Biochemist: An arginine on one of the target's helices lies against tyrosine and tryptophans from the binder. The target is ribosome-binding factor A from the Patescibacteria group, and the binder is a nanobody.

Target sequence: MSRMEQVNELLRGELANLISREITLDNGLITIIYVKCSPNLNQATVGISVLPETMSGTALRALRKHSSGFSGILKKKISLKFIPKFRWVVDSQERYAVEIDNAINEINKRDD

Starting nanobody: EVQLVESGGGLVQAGGSLRLSCVASGITISNRQIAWYRQPPGNERDWVATINGRGTAYADSVKGRFTVSRDNAKNTLYLQMNSLEPEDTATYYCWDQRNRIWGQGTLVTVSS

Here is the predicted structure of the unmutated complex.
């Protein structure tokens, strides 16, 4: 409905496509739970679920390693003027981590 | 040499069911991450589902209607597709990310 919700859903679908295509853990499974872009579209928080939870660190490292590559592919594929920087968080056990990330974003909001 | 061969596609009426097979050679599929993708006519390949040793994940558009399973004795992955809709019309592919190998695809056509 809103432009932001449309962007979030577009990125969710595209990132799920790329993750399945580019990343394998064999003993771990990554699922995207949500995408939430910042109001200025500079950053997007991507909530993931990892099975088993013990693979969460490995999954995050793989996602962070591929982030710039994902951005490059998406720039060519979708018509957004800018692709937000992705911030990966584990959702099912990381509600507190999401709250901390939101607080950091509020702290880093400066009139620069 | 690693190969993935899809089969089981065909013409089916809306509301119907099909089971696709993906036979692997050169690799053992048990615990291995393999994904199903589909390419609707005139569109890019979209992720459908992924299976590995820990579980399965599904795209929102197919959740509740499609089920991935495997038969380790036959080294074969299955995609059970129920409640098919015309929007499910596509060529369906298996993807092995570790070897970066696609199968040849199997065409599914869902008529109204």

Structural biologist: That is target Arg21, numbering sequentially along each chain rather than by an antibody scheme. The nanobody's framework covers that helix, while its CDRs meet the loop from Ile23 to Gly28 and the strand residue Leu29. All structures and mutation effects here are computed, not measured. Each mutant is compared with the reference, the best design so far.

Biochemist: Is N31D predicted to leave binding intact?

Structural biologist: No, it is predicted to impair binding. Binder Asn31, in CDR1, only grazes target Asp26, and the aspartate mutant has no reliable pose. So faint a contact does not explain the loss.

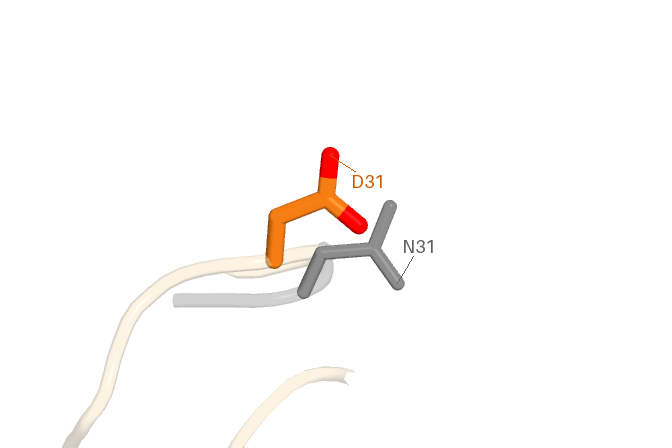
N31D overlaid on the earlier pose, with the old side chain gray and the new one orange; target residues, blue in these close-ups, are too distant to appear. Only one of the repeated predictions is pictured each time, with dashes for its possible hydrogen bonds; the text follows the consensus of the predictions, so the two can differ.

Biochemist: Is R98Y expected to be deleterious?

Structural biologist: Yes, deleterious in the model. Arg98 in CDR3 rests against target Thr24 and forms a salt bridge with Asp26. Tyrosine cannot supply that positive charge, which may be why the mutant is not confidently placed.

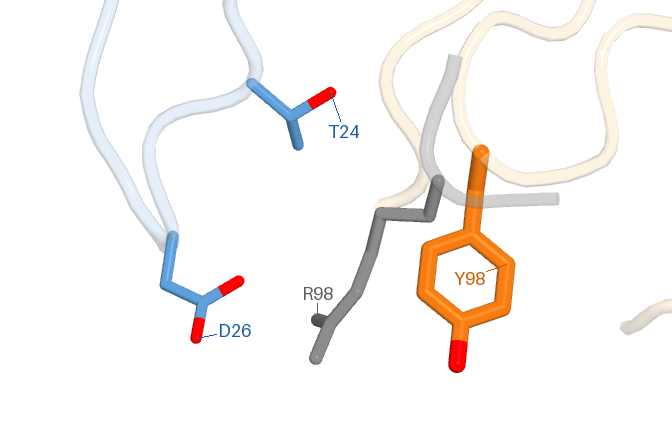
R98Y with target Thr24 and Asp26.

Biochemist: Does Q33T gain or lose predicted affinity?

Structural biologist: It loses predicted affinity. Gln33 in CDR1 hydrogen-bonds to the backbone of target Ile23, lies against Thr24, and bonds through its own backbone to Asp26. Threonine gives no dependable pose, probably because it lacks glutamine's reach and amide group.

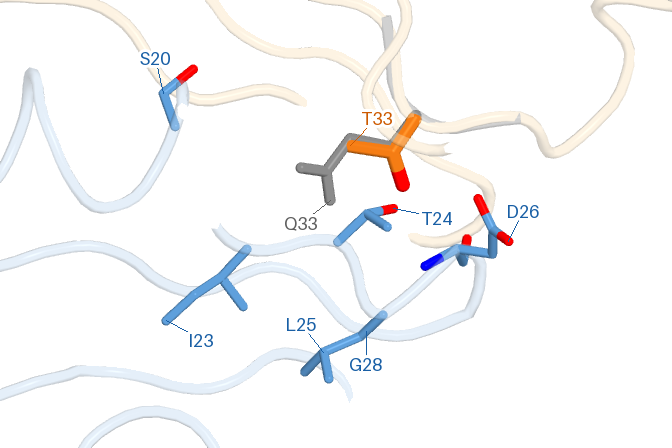
Q33T on the earlier pose, with target Ser20 and loop residues including Ile23, Thr24 and Asp26.

Biochemist: How would you categorise the computed effect of R98G?

Structural biologist: Affinity-reducing, and the docking becomes uncertain. Glycine removes the side chain that meets target Thr24 and Asp26. Since a large and a tiny neutral replacement both fall behind, the charge pairing looks useful in this pose.

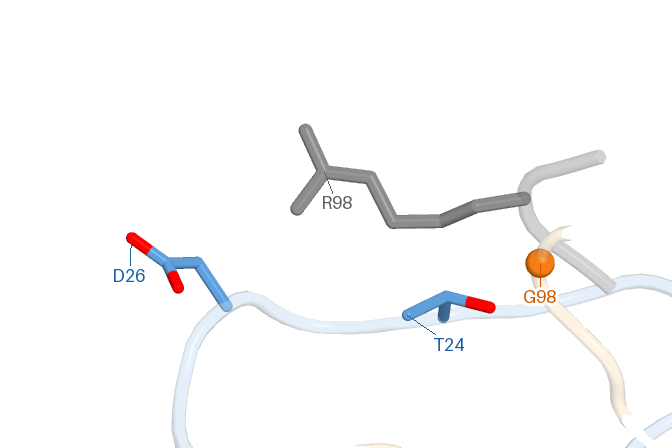
R98G with target Thr24 and Asp26.

Biochemist: True or false: A57F would cost some predicted binding.

Structural biologist: True, a great deal is predicted to go. Ala57 in CDR2 sits at the fringe of target Leu29 and Thr31. No credible complex emerges with phenylalanine, so I suspect there is too little room for a ring.

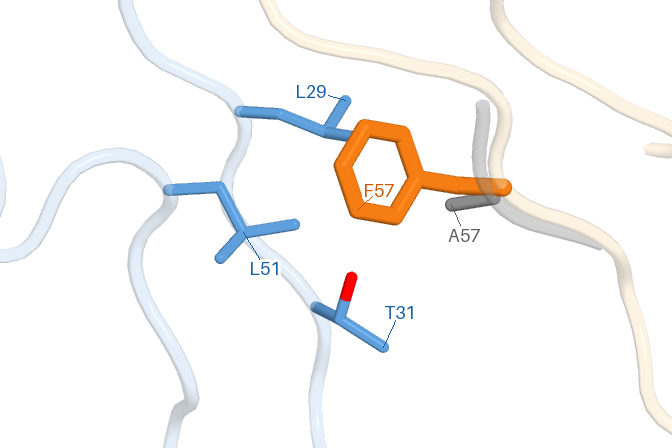
A57F on the earlier pose, with target Leu29, Thr31 and Leu51.

Biochemist: Does modelled binding survive Q97T?

Structural biologist: Yes, and it improves. Gln97 in CDR3 hydrogen-bonds to the backbone of target Glu22. Threonine bonds to the backbone of Ser20 instead, still nestling against Glu22 and Thr24. Elsewhere, binder Asn52 gains a bond to the Leu25 backbone, while binder Tyr37 loses its packing against Ser20. The shorter side chain may let the target loop sit more snugly. This mutant becomes the reference.

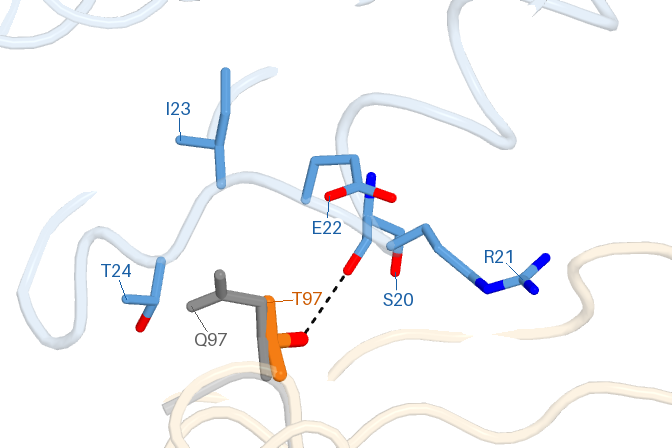
Q97T with target Ser20 through Thr24.

Biochemist: Would the model call Q33N harmful?

Structural biologist: Yes, severely, and it cannot settle on a pose. Asparagine keeps the amide but is one methylene shorter, so it probably cannot span the gap to the backbone of target Ile23.

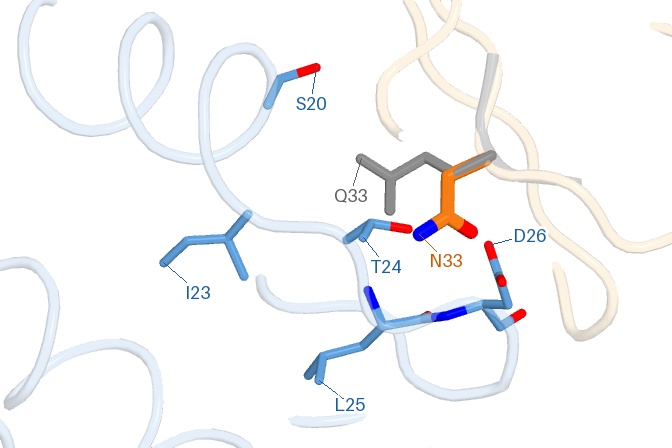
Q33N on the earlier pose, with target Ser20 and Ile23 through Asp26.

Biochemist: And does Q33E raise or lower the expected affinity?

Structural biologist: It lowers it sharply, with no trustworthy complex predicted. Glutamate has glutamine's length, but cannot donate a hydrogen bond to a backbone carbonyl, and it brings negative charge near target Asp26. Position 33 seems to need both reach and a donor.

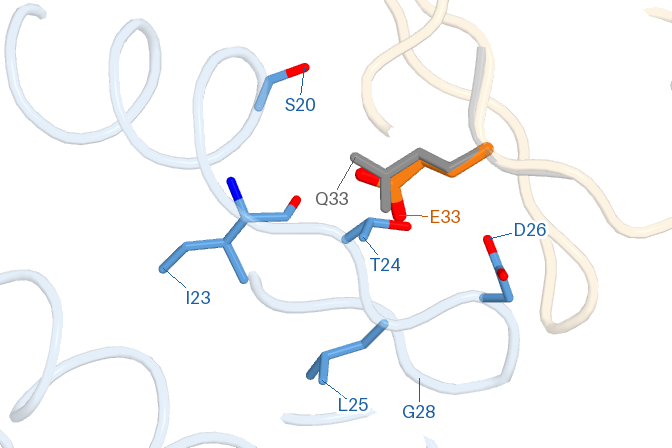
Q33E on the earlier pose, with target residues including Ile23, Thr24 and Asp26.

Biochemist: Is N52K predicted to be affinity-enhancing, reducing or neutral?

Structural biologist: Strongly affinity-reducing by prediction. Asn52 in CDR2 hydrogen-bonds to the backbone of target Leu25 and Gly28 and leans on Asp26. Lysine might seem a good partner for that aspartate, yet the pose becomes unreliable. A long, flexible chain probably cannot reproduce the compact amide's bonds.

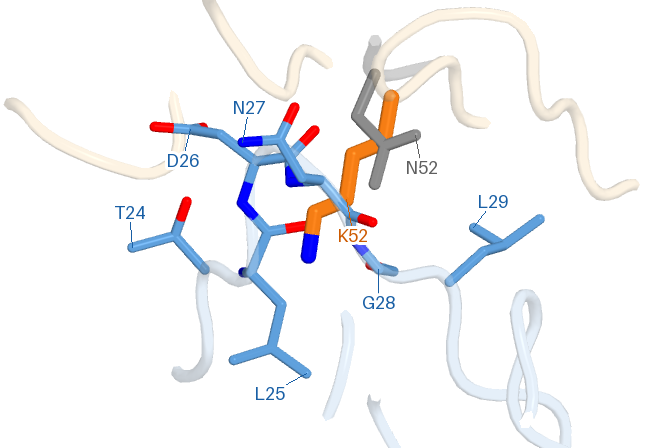
N52K on the earlier pose, with target Thr24 through Leu29.

Biochemist: True or false: R100Y would weaken modelled binding.

Structural biologist: True, modelled binding falls steeply. Arg100 in CDR3 forms a salt bridge with target Glu22. The tyrosine mutant finds no convincing placement, which suggests that this charge pair helps position the nanobody.

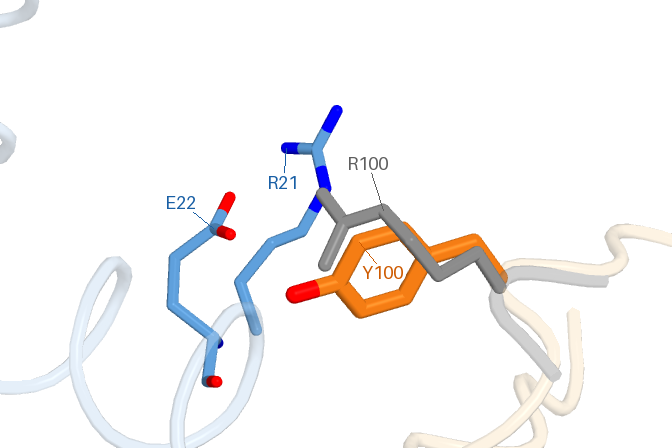
R100Y on the earlier pose, with target Arg21 and Glu22.

Biochemist: Does N52D preserve predicted binding?

Structural biologist: No, it is predicted to impair it badly, leaving the pose unresolved. Aspartate matches asparagine's size, but loses the donor and puts a negative charge beside target Asp26. With either charge disfavored, this loop appears to prefer the neutral amide.

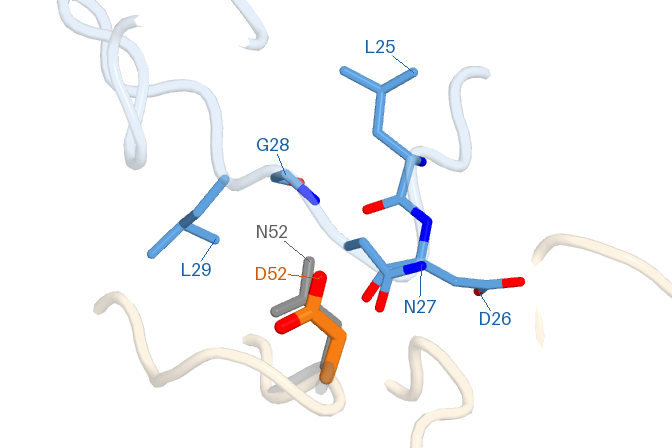
N52D on the earlier pose, with target Leu25 through Leu29.

Biochemist: Is T56V detrimental in the prediction?

Structural biologist: No, it is predicted to be advantageous. This CDR2 position only brushes target Leu29, before and after, so the contacts do not explain the gain. Valine swaps a hydroxyl for a methyl and may simply suit a nonpolar neighborhood. The reference now carries Q97T and T56V.

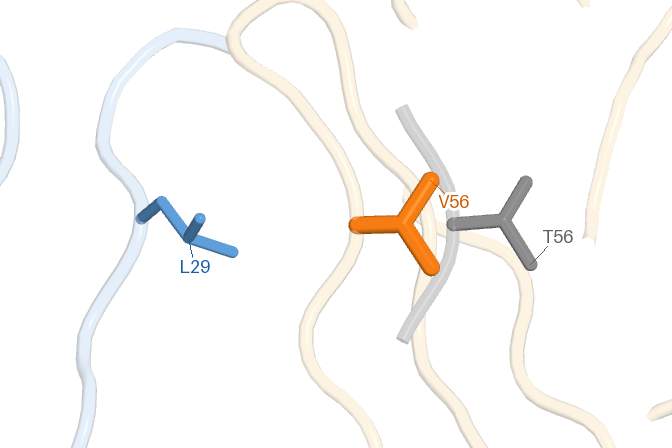
T56V with target Leu29.

Biochemist: Which way does T50W move the computed affinity?

Structural biologist: Far downward. Thr50 in CDR2 hydrogen-bonds to target Ser20. Tryptophan removes the hydroxyl and probably crowds the helix, and no secure pose results.

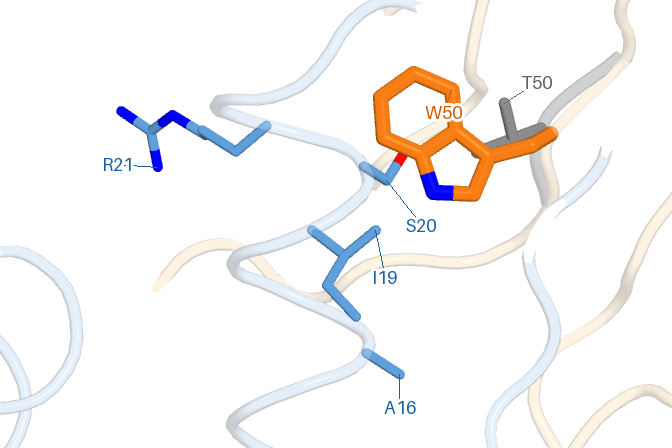
T50W on the earlier pose, with target Ala16, Ile19, Ser20 and Arg21.

Biochemist: How does the model classify R100Y now that Val56 is present?

Structural biologist: Heavily affinity-reducing again, with the docking still in doubt. The valine evidently does not make up for losing the salt bridge to target Glu22.

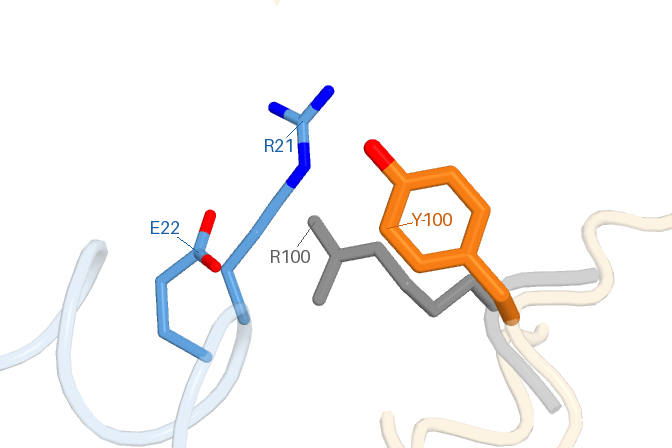
R100Y on the earlier pose, beside target Arg21 and Glu22.

Biochemist: True or false: T50N is expected to give up some binding.

Structural biologist: True, the expected loss is large, and the complex is poorly defined. Asparagine can form hydrogen bonds, so polarity alone seems insufficient. Target Ser20 probably favors threonine's small size and the exact placement of its hydroxyl.

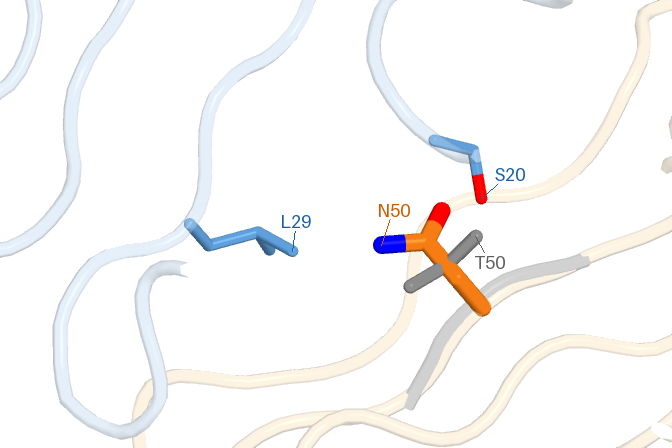
T50N on the earlier pose, with target Ser20 and Leu29.

Biochemist: Does N31I leave computed binding intact?

Structural biologist: No, computed binding weakens. Isoleucine stays at the margin of target Asp26, just as asparagine does. Both an acidic and a hydrophobic replacement fall behind here, for reasons the contacts do not reveal.

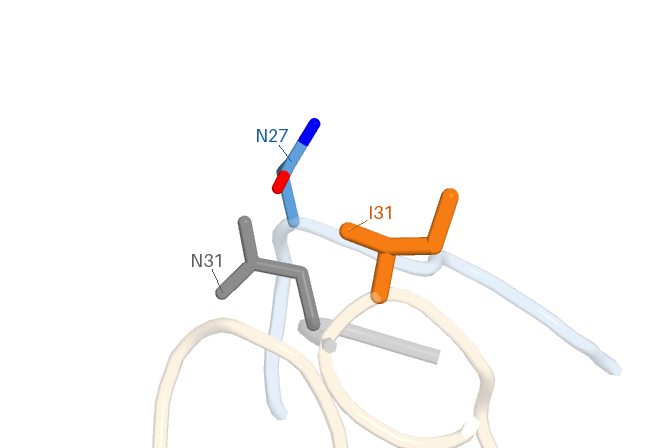
N31I with target Asn27.

Biochemist: Is G55L predicted to be deleterious?

Structural biologist: No, it is predicted to be highly advantageous. Gly55 in CDR2 scarcely reaches target Leu29, whereas leucine settles against Gly28, Leu29 and Leu51, plausibly covering an exposed hydrophobic patch. The pose also shifts. Binder Gln33 gives up bonds to Leu25 and Asp26 and gains one to the Ser20 backbone. Binder Tyr37 gains packing against Asn17 and Ser20, while binder Trp47 loses its packing against Ser20. G55L joins the reference.

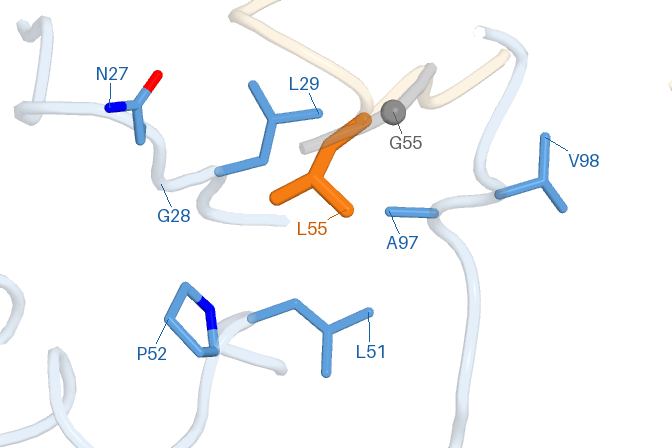
G55L with the old binder overlaid on the new pose, near target residues including Gly28, Leu29 and Leu51.

Biochemist: In this shifted pose, does Q33T gain or lose modelled affinity?

Structural biologist: It loses a great deal, and the model cannot place it with confidence. Gln33 now bonds to the backbone of target Ser20 and Ile23 and rests on Thr24. Threonine presumably still lacks the reach and the amide for that job.

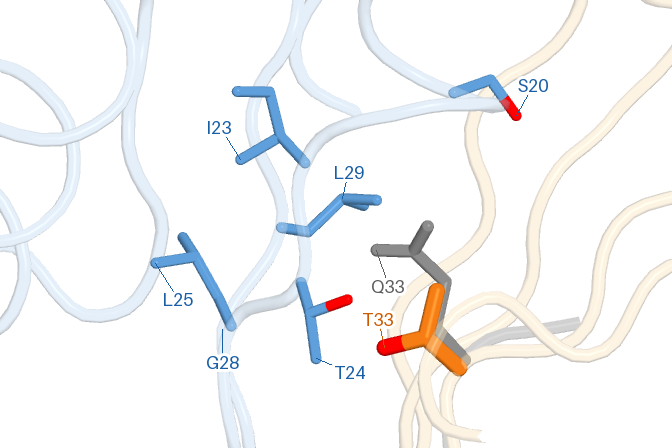
Q33T with target residues including Ser20, Ile23 and Thr24.

Biochemist: Which category does the prediction give Y58L?

Structural biologist: Affinity-neutral, near enough. Tyr58 in CDR2 only skims target Tyr96 and Val98, and leucine makes no lasting contact. Binder Arg54 also loses its salt bridge to target Asp101, so neither that bridge nor the ring appears essential. The reference keeps Tyr58.

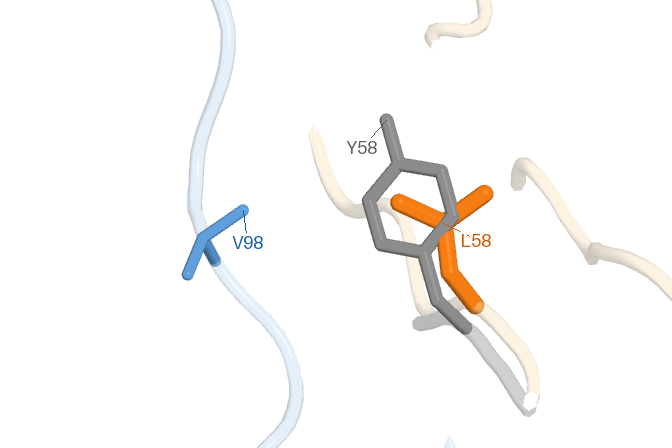
Y58L with target Val98.

Biochemist: Which design comes out best overall?

Structural biologist: The one combining Q97T, T56V and G55L. It is predicted to bind far better than the starting nanobody, with a confidently modelled interface.

Final nanobody: EVQLVESGGGLVQAGGSLRLSCVASGITISNRQIAWYRQPPGNERDWVATINGRLVAYADSVKGRFTVSRDNAKNTLYLQMNSLEPEDTATYYCWDTRNRIWGQGTLVTVSS

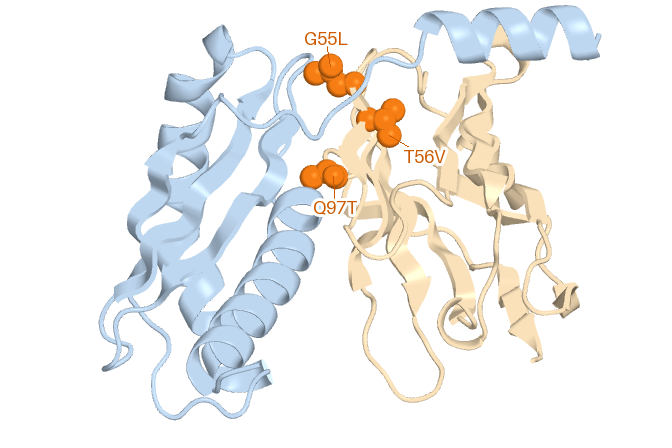
The whole final complex, with the target pale blue, the binder pale orange and the side chains that differ from the start as orange spheres.

Biochemist: So what does this target want from a binder?

Structural biologist: The predictions favor hydrophobic cover for target Leu29 and Leu51, supplied by binder Leu55, with valine beside it at 56. Along the target's Ser20 to Gly28 stretch, they favor neutral polar side chains of the right length: glutamine at binder position 33, threonine at 50 and 97, and asparagine at 52. Target Glu22 calls for a positive partner, binder Arg100. Binder Arg98 also helps in the starting pose, though it is not among the final contacts.

Other contacts appear in the final model without being tested by mutation. Binder Tyr37, Trp95 and Trp102 surround target Arg21, and binder Trp47 lies on the same helix. Binder Glu44 and Asp60 pair with target Lys77 and Arg12. The backbones of binder Arg54 and Val56 bond to target Ile100 and Val98.

The predictions argue against shortening or acidifying binder position 33, charging 52, replacing Asn31 with aspartate or isoleucine, enlarging Thr50, putting a bulky ring at 57, or losing the positive charge at 100.